Designing a minibinder for ornithine racemase

The target is ornithine racemase: MYMPVLEINLRKLEENARIEKALLASSGIEVMAVNKVFDGCVETAQAVFNGGIQVIAESRTYNLKKIRHIGCTTCLLRSPCLSEIEDVVRYADISLNSDATVLRALSQEAQKQGKTHQVLLMVDMGDLREGIWFSDYATILDTIKLIASLPGLDLYGLGTNFNCYGTVLPTVKNGDDFLALAARLEADSGIAIRRLSAGNCTSYHLLDKGIWPQGLNHLRIGGLHEFGIEYVEMKYLDEFHHSQKPVDKACSDMYILEAEIIELNSKPTVPVGELGVDAFLQSKTFVDNGVRKRALLAFGRQDVPSDNCVPCDDTIQILGQTSDHTLVDIEDCQQPLKVGDKVRFELDYTGLLMACQTKGIAMRFTR

The binder starts as: GNKEALEEFLKKLSKKQRRRFMHRVWFYDKQLDEETLYRVLKNVLKNYGVKDEEEIKKIIRGVEEYVEEQRRLRGLPR

A model of the two together, with the target as the first chain:
Amino acid sequence: MYMPVLEINLRKLEENARIEKALLASSGIEVMAVNKVFDGCVETAQAVFNGGIQVIAESRTYNLKKIRHIGCTTCLLRSPCLSEIEDVVRYADISLNSDATVLRALSQEAQKQGKTHQVLLMVDMGDLREGIWFSDYATILDTIKLIASLPGLDLYGLGTNFNCYGTVLPTVKNGDDFLALAARLEADSGIAIRRLSAGNCTSYHLLDKGIWPQGLNHLRIGGLHEFGIEYVEMKYLDEFHHSQKPVDKACSDMYILEAEIIELNSKPTVPVGELGVDAFLQSKTFVDNGVRKRALLAFGRQDVPSDNCVPCDDTIQILGQTSDHTLVDIEDCQQPLKVGDKVRFELDYTGLLMACQTKGIAMRFTR
Amino acid sequence: GNKEALEEFLKKLSKKQRRRFMHRVWFYDKQLDEETLYRVLKNVLKNYGVKDEEEIKKIIRGVEEYVEEQRRLRGLPR
């Protein structure tokens, strides 16, 4: 059975995790690794753990089940469904929460299992995804008190999201507002809030600018270790202007999709006949470059869309895709390609996400 | 034109720098609104030593033209 191959360099991933942790720790920031892109891959979770990040988060309980054996602390990245409470307490050490009904169910199940389950209480500071709305102070205060009173639960911290559903950018202002909210809650409840979890890698641009709000001591980050890039300024870690070591070793080239050539020939570059739309309801424009050599590859849009991959050889150009195939122009390629040879592609986040979830793609690990 | 400005800029970059610039262009162009993309690319171009504002505008327009053409050729939405 043939499958395209996703090649993952574990040494580069481990090094990025090490850099990420060291960089954030120098500013007093604890990091939780958001590894959901790998869909519970144990080898990539192990690499991130070996880089020194102790807490690894996934969106799905069955993925936490797979990775927990490496010895990391596990986090479910969303509020549990009531129907999955047993598995959440079994496989997650921490979950994100905002609802009293779910918290009571977690407490009951934690007691049944003889465990303490940690809760990151989510507050919505304006992004509109999840969390208790920031101005509903009474509900936030009551919920902190509830967590403290419920047997089997422990308050992990207070969390918020930035740059998510509402695309709200992290700023000094909304970071300071989150700090002030937490301080008020501590004063009014008498309950310590040891972690203030202020978003994802998009908050990192404030750190790069030297304006990080003091006291925001926790982040839930995927992109920095996964791709070596932050997404507000689109800066790779080695492009930052302040102290550069150890960031000089940051990598952005850990993931290669490899696909086999199943047909190779020369054809006109303009189709024959009347043109319409394809099965995806897209029309297409063709430039007449005469006859050019091309290859048909054994992967298609159902596996990884062409938007999300780029040939490693820059003399190879993607011409398009069907559900099952990708077509590339190879006329300018100096390598003497033949049927059975492989073409290699770099992937973005979405490409990696799809490649890791697709049953039709095999994983291969390098160091 | 705009394409020539882009190509001239790219020739000045190392292979690693060019790959990273083209990754921003291809992978992230569609994920950012037009104003944000302009700001990000302008900052990247300044970081690589492009100081003239009109040259920056030409390069960024060359980027936009390249992505638009590639999307049309691949049959992707605008």

Every structure and binding outcome here is a computed prediction, not a measurement.

Binder R19, in helix 2, forms a salt bridge with target E346 and a hydrogen bond to the P311 backbone. What happens with R to E at position 19? Predicted binding is far weaker, and the starting sequence remains the working design. The candidate has no reliable placement on the target, plausibly because a negative side chain now faces negative E346.

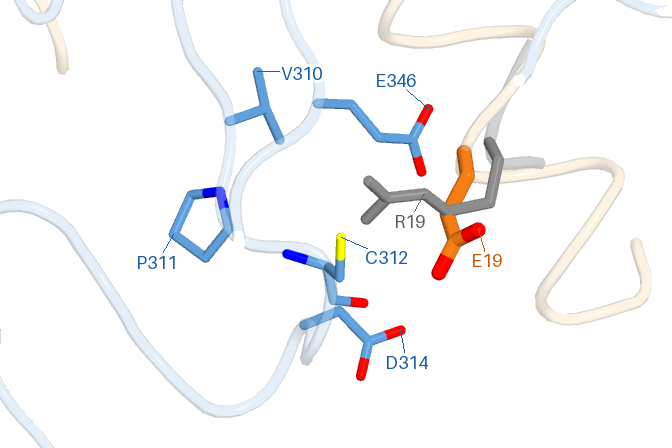
R to E at position 19 on the earlier pose, with the old side chain gray, the new one orange, and target residues including P311 and E346 blue. The close-ups each come from a single predicted structure, whose polar contacts are dashed; the description keeps to bonds found in a majority of the models.

Binder E35, in helix 3, makes no lasting contact with the target. Can E to K at position 35 matter? This candidate is predicted to bind better and becomes the working design. K35 has no regular partner either, though hydrogen bonds appear elsewhere, including one from binder R39 to the target's V232 backbone. Extra positive charge may suit this acidic surface, but no direct contact explains the gain.

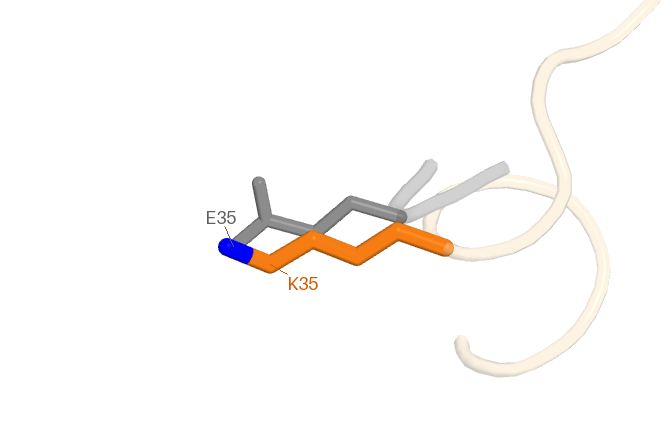
E to K at position 35, with no target residue near enough to draw.

In helix 2, binder R20 rests against target Y236, pairs with D238 and hydrogen-bonds to S252. What does R to A at position 20 do? It greatly weakens predicted binding and is dropped. Alanine holds none of those partners, the binder shifts, and its K16 and R24 lose their salt bridges. The arginine seems to steady its neighbors as well.

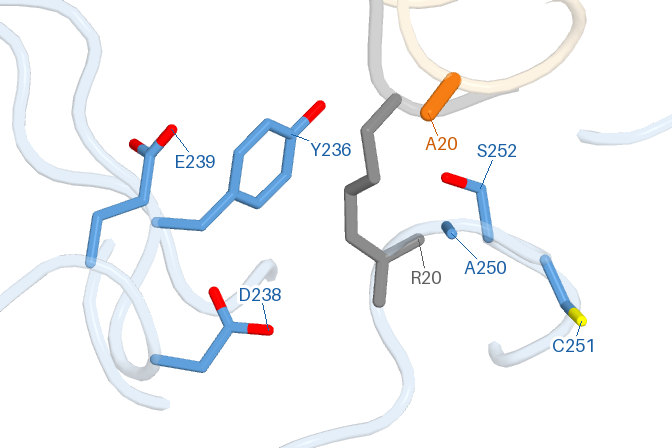
R to A at position 20, beside target Y236, D238 and S252.

Could a larger hydrophobic side chain take over from that arginine at target Y236, D238 and S252, with R to L at position 20? The candidate is predicted to bind worse, so R20 stays. Leucine only grazes Y236 and S252 and cannot form a salt bridge. Together, the two replacements suggest that this site needs arginine's reach and charged tip.

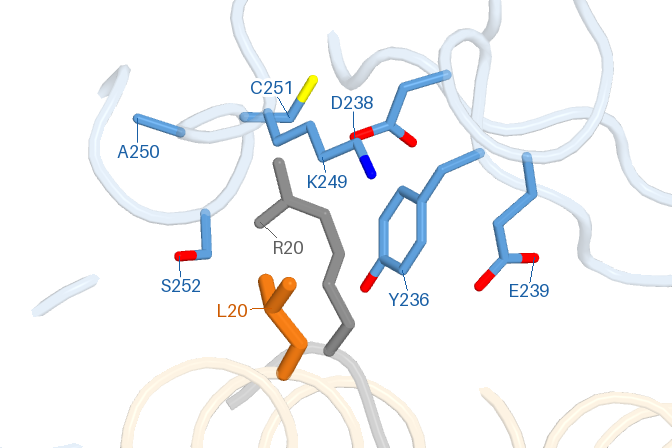
R to L at position 20, beside target Y236, D238 and S252.

Binder N47, in helix 3, leans on target F240. How does N to L at position 47 fare? Predicted binding is about the same, and the working design keeps asparagine. Leucine lies against target E239 instead, apparently trading one contact for another of similar worth.

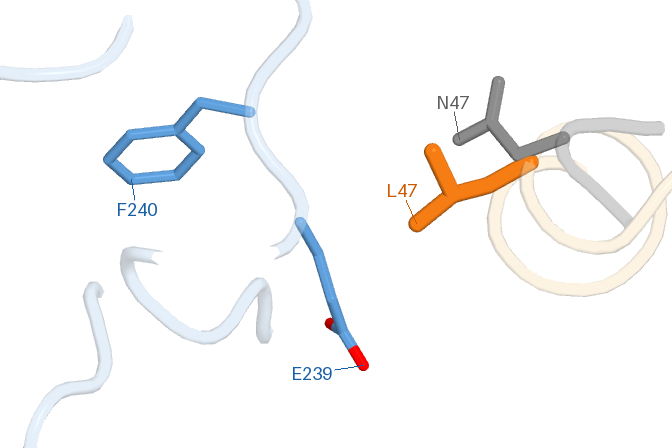
N to L at position 47, near target E239 and F240.

From a loop, binder Q31 hydrogen-bonds to target D348. What follows from shortening it, Q to N at position 31? Predicted binding is stronger, and the change is kept. N31 has no lasting target contact, but binder R20 gains a salt bridge with target E239, and binder H23 settles against target V310 and E346. Other bonds are lost, so a better seating of helix 2 is only a tentative explanation.

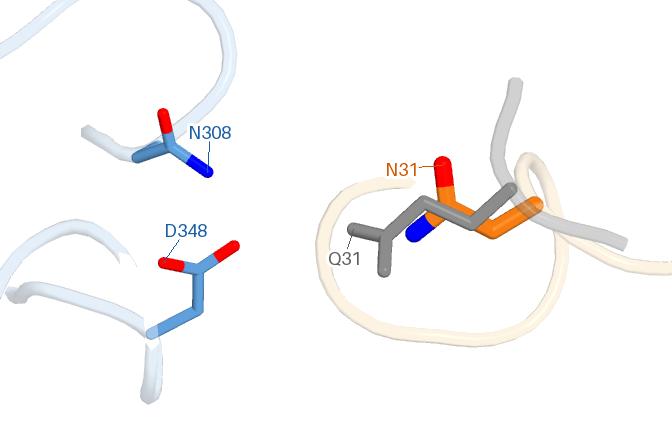
Q to N at position 31, near target N308 and D348.

Binder P77, in the tail, touches target Q282. What comes of P to L at position 77? This candidate is predicted to bind worse and is set aside. Leucine does not keep the contact, perhaps because proline's rigid ring is what holds the tail in place.

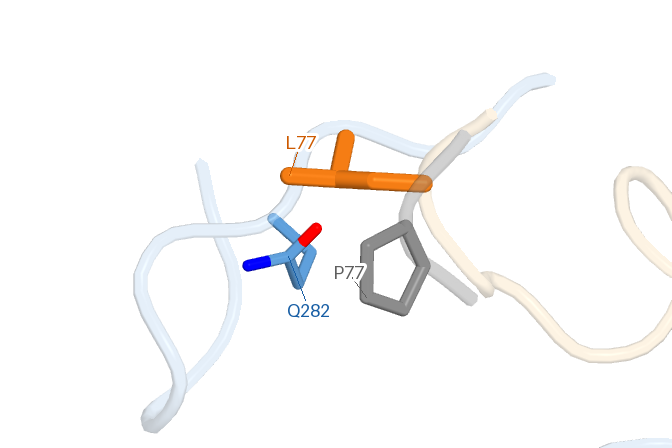
P to L at position 77, with target Q282.

Binder W26, in helix 2, lies against target D307 and V310 and hydrogen-bonds to the D307 backbone, while binder N47 touches target F240. What about W to K at position 26 together with N to W at position 47? Predicted binding is much weaker, and neither is kept. K26 retains only V310, while W47 spreads across target E233, K235 and F240. Losing the broad ring at 26 and its hydrogen bond is a plausible cause, though neither change is tested alone.

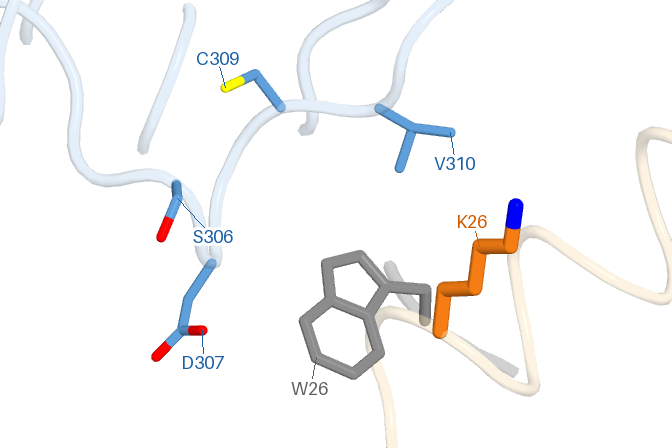
W to K at position 26, near target D307 and V310.

Binder F27, in helix 2, nestles among target C309, V310, E346, L347 and D348. Binder R74, in helix 4, touches target I318 and hydrogen-bonds to the S306 backbone. How does the design respond to F to N at position 27 with R to L at position 74? It is predicted to bind far worse, so both are discarded. No dependable bound arrangement emerges. Lost aromatic packing, a lost hydrogen bond or both could be responsible.

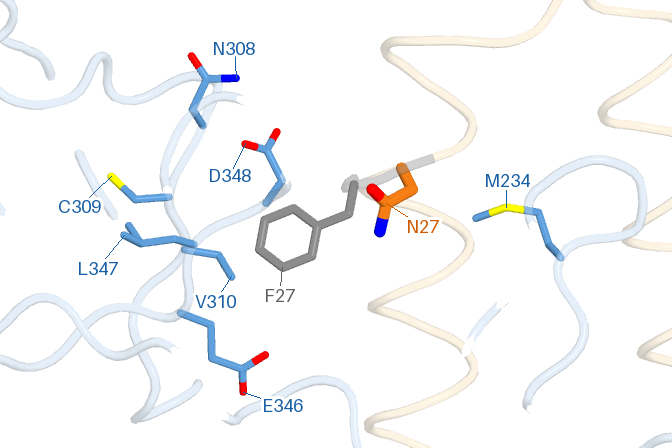
F to N at position 27, among target C309, V310, E346 and L347.

R to K at position 74 preserves the positive charge. Does lysine serve as arginine does against target S306 and I318? Predicted binding is far weaker, and R74 remains. Lysine merely brushes target K284, S306, I318 and L319. Charge alone appears insufficient: arginine's flat guanidinium group probably offers hydrogen bonding and packing that lysine's amine cannot match.

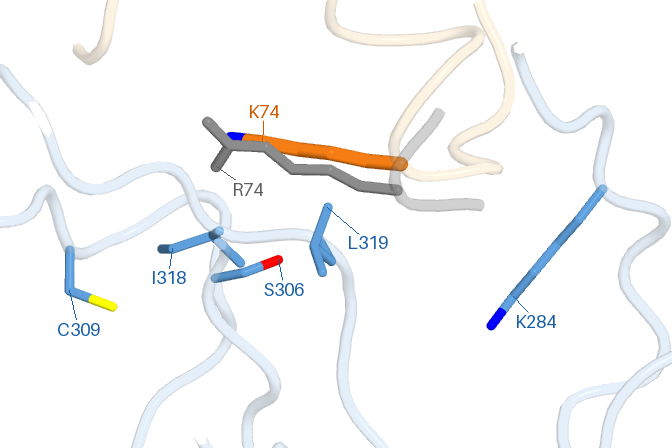
R to K at position 74, near target K284, S306, I318 and L319.

Binder V40, in helix 3, sits against target E233 and M234, and binder L76, in the tail, against target D307. What is the effect of V to K at position 40 with L to I at position 76? The pair is predicted to bind much worse and is dropped. The model cannot place this candidate with confidence. A long, charged lysine may fit poorly beside M234, but isoleucine's different branching could also contribute.

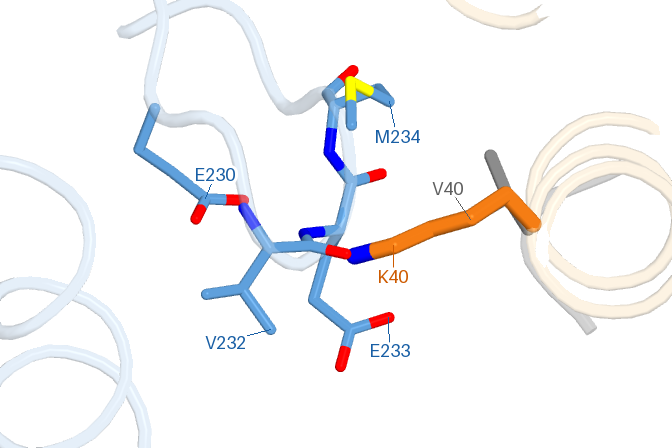
V to K at position 40 on the earlier pose, near target E233 and M234.

In helix 2, binder H23 contacts target V310 and E346, while binder D29 just skims target M234. Where do H to R at position 23 and D to F at position 29 lead? Predicted binding is stronger, and both join the working design. R23 keeps V310, hydrogen-bonds to the target's P311 backbone and forms salt bridges with D314 and E346, while F29 presses against M234. A cation among acids and a ring beside methionine both make chemical sense, so either or both may account for the gain.

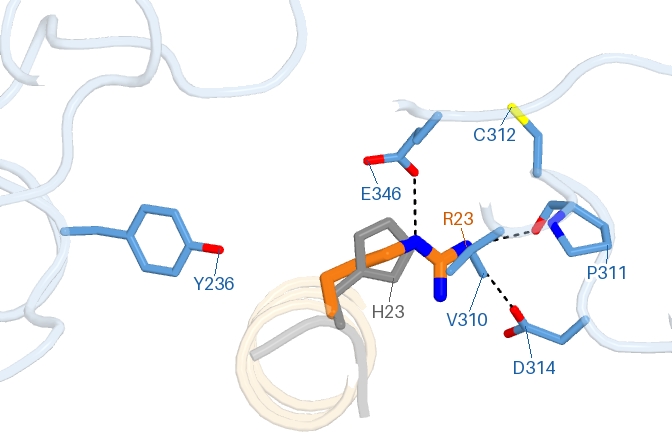
H to R at position 23, near target V310, P311, D314 and E346.

Binder V40 still meets target E233 and M234, and binder R74 now bonds to the backbone of target S306 and C309 while touching I318. What results from V to R at position 40 with R to I at position 74? Far weaker predicted binding leaves the working design unchanged. R40 hardly contacts M234, and I74 rests on target L319 without the backbone bonds. Both positions may prefer their original side chains, though the effects cannot be separated.

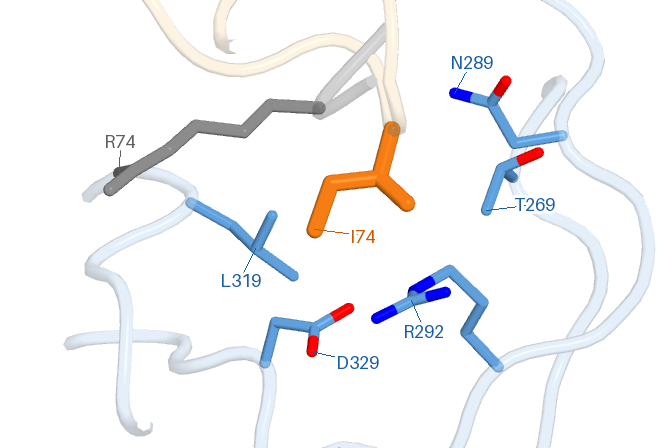
R to I at position 74, with the old binder laid onto the new pose, near target N289, R292 and L319.

Binder R23 engages target V310, P311, D314 and E346, and binder N43, in helix 3, hydrogen-bonds to target E233. How do R to Q at position 23 and N to Y at position 43 compare? The candidate is predicted to bind far worse and is not kept. Q23 has only a hydrogen bond to E346, while Y43 lies against target E233 and K235. The missing salt bridges are a likely cost, although the bulky tyrosine may share the blame.

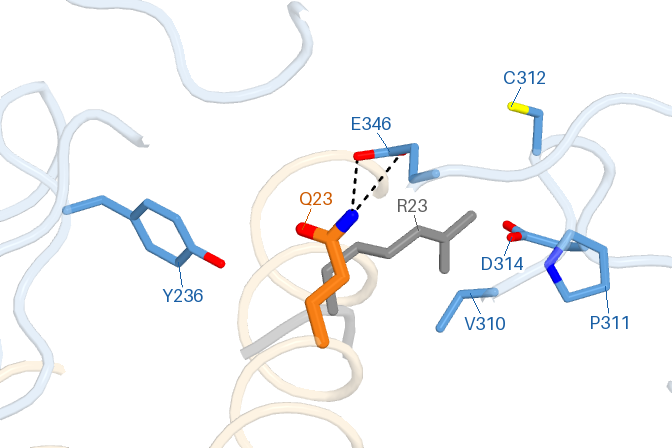
R to Q at position 23, near target P311, D314 and E346.

The best design carries E to K at position 35, Q to N at position 31, H to R at position 23 and D to F at position 29. It is predicted to bind far better than the start, and its modeled interface is confident.

Its sequence is: GNKEALEEFLKKLSKKQRRRFMRRVWFYFKNLDEKTLYRVLKNVLKNYGVKDEEEIKKIIRGVEEYVEEQRRLRGLPR

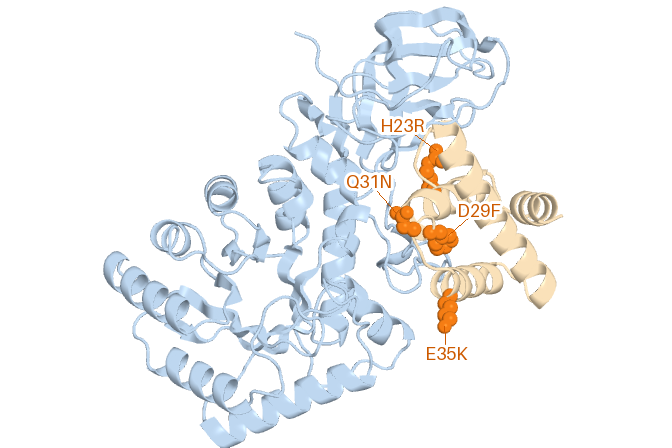
The final complex, with the target pale blue, the binder pale orange and the changed side chains as orange spheres.

What does this target want from a binder? The predictions favor arginines along helix 2, with binder R19 and R23 facing target D314 and E346, and binder R20 and R24 facing target D238 and E239. Aromatic rings accompany them, with binder W26 and F27 around target V310, and binder Y28 and F29 on target M234. In helix 3, compact V40 appears to suit that same methionine, and in helix 4 the preference is for arginine at 74, bonding to the target's backbone. Lysine at 35, asparagine at 31 and proline at 77 are also favored, while position 47 tolerates leucine.

The predictions argue against reversing the charge at binder position 19, putting alanine or leucine at 20, or using even lysine at 74. With less certainty, since the changes come in pairs, they also discourage removing the rings at 26 and 27, neutralizing 23, or placing a long, charged side chain at 40.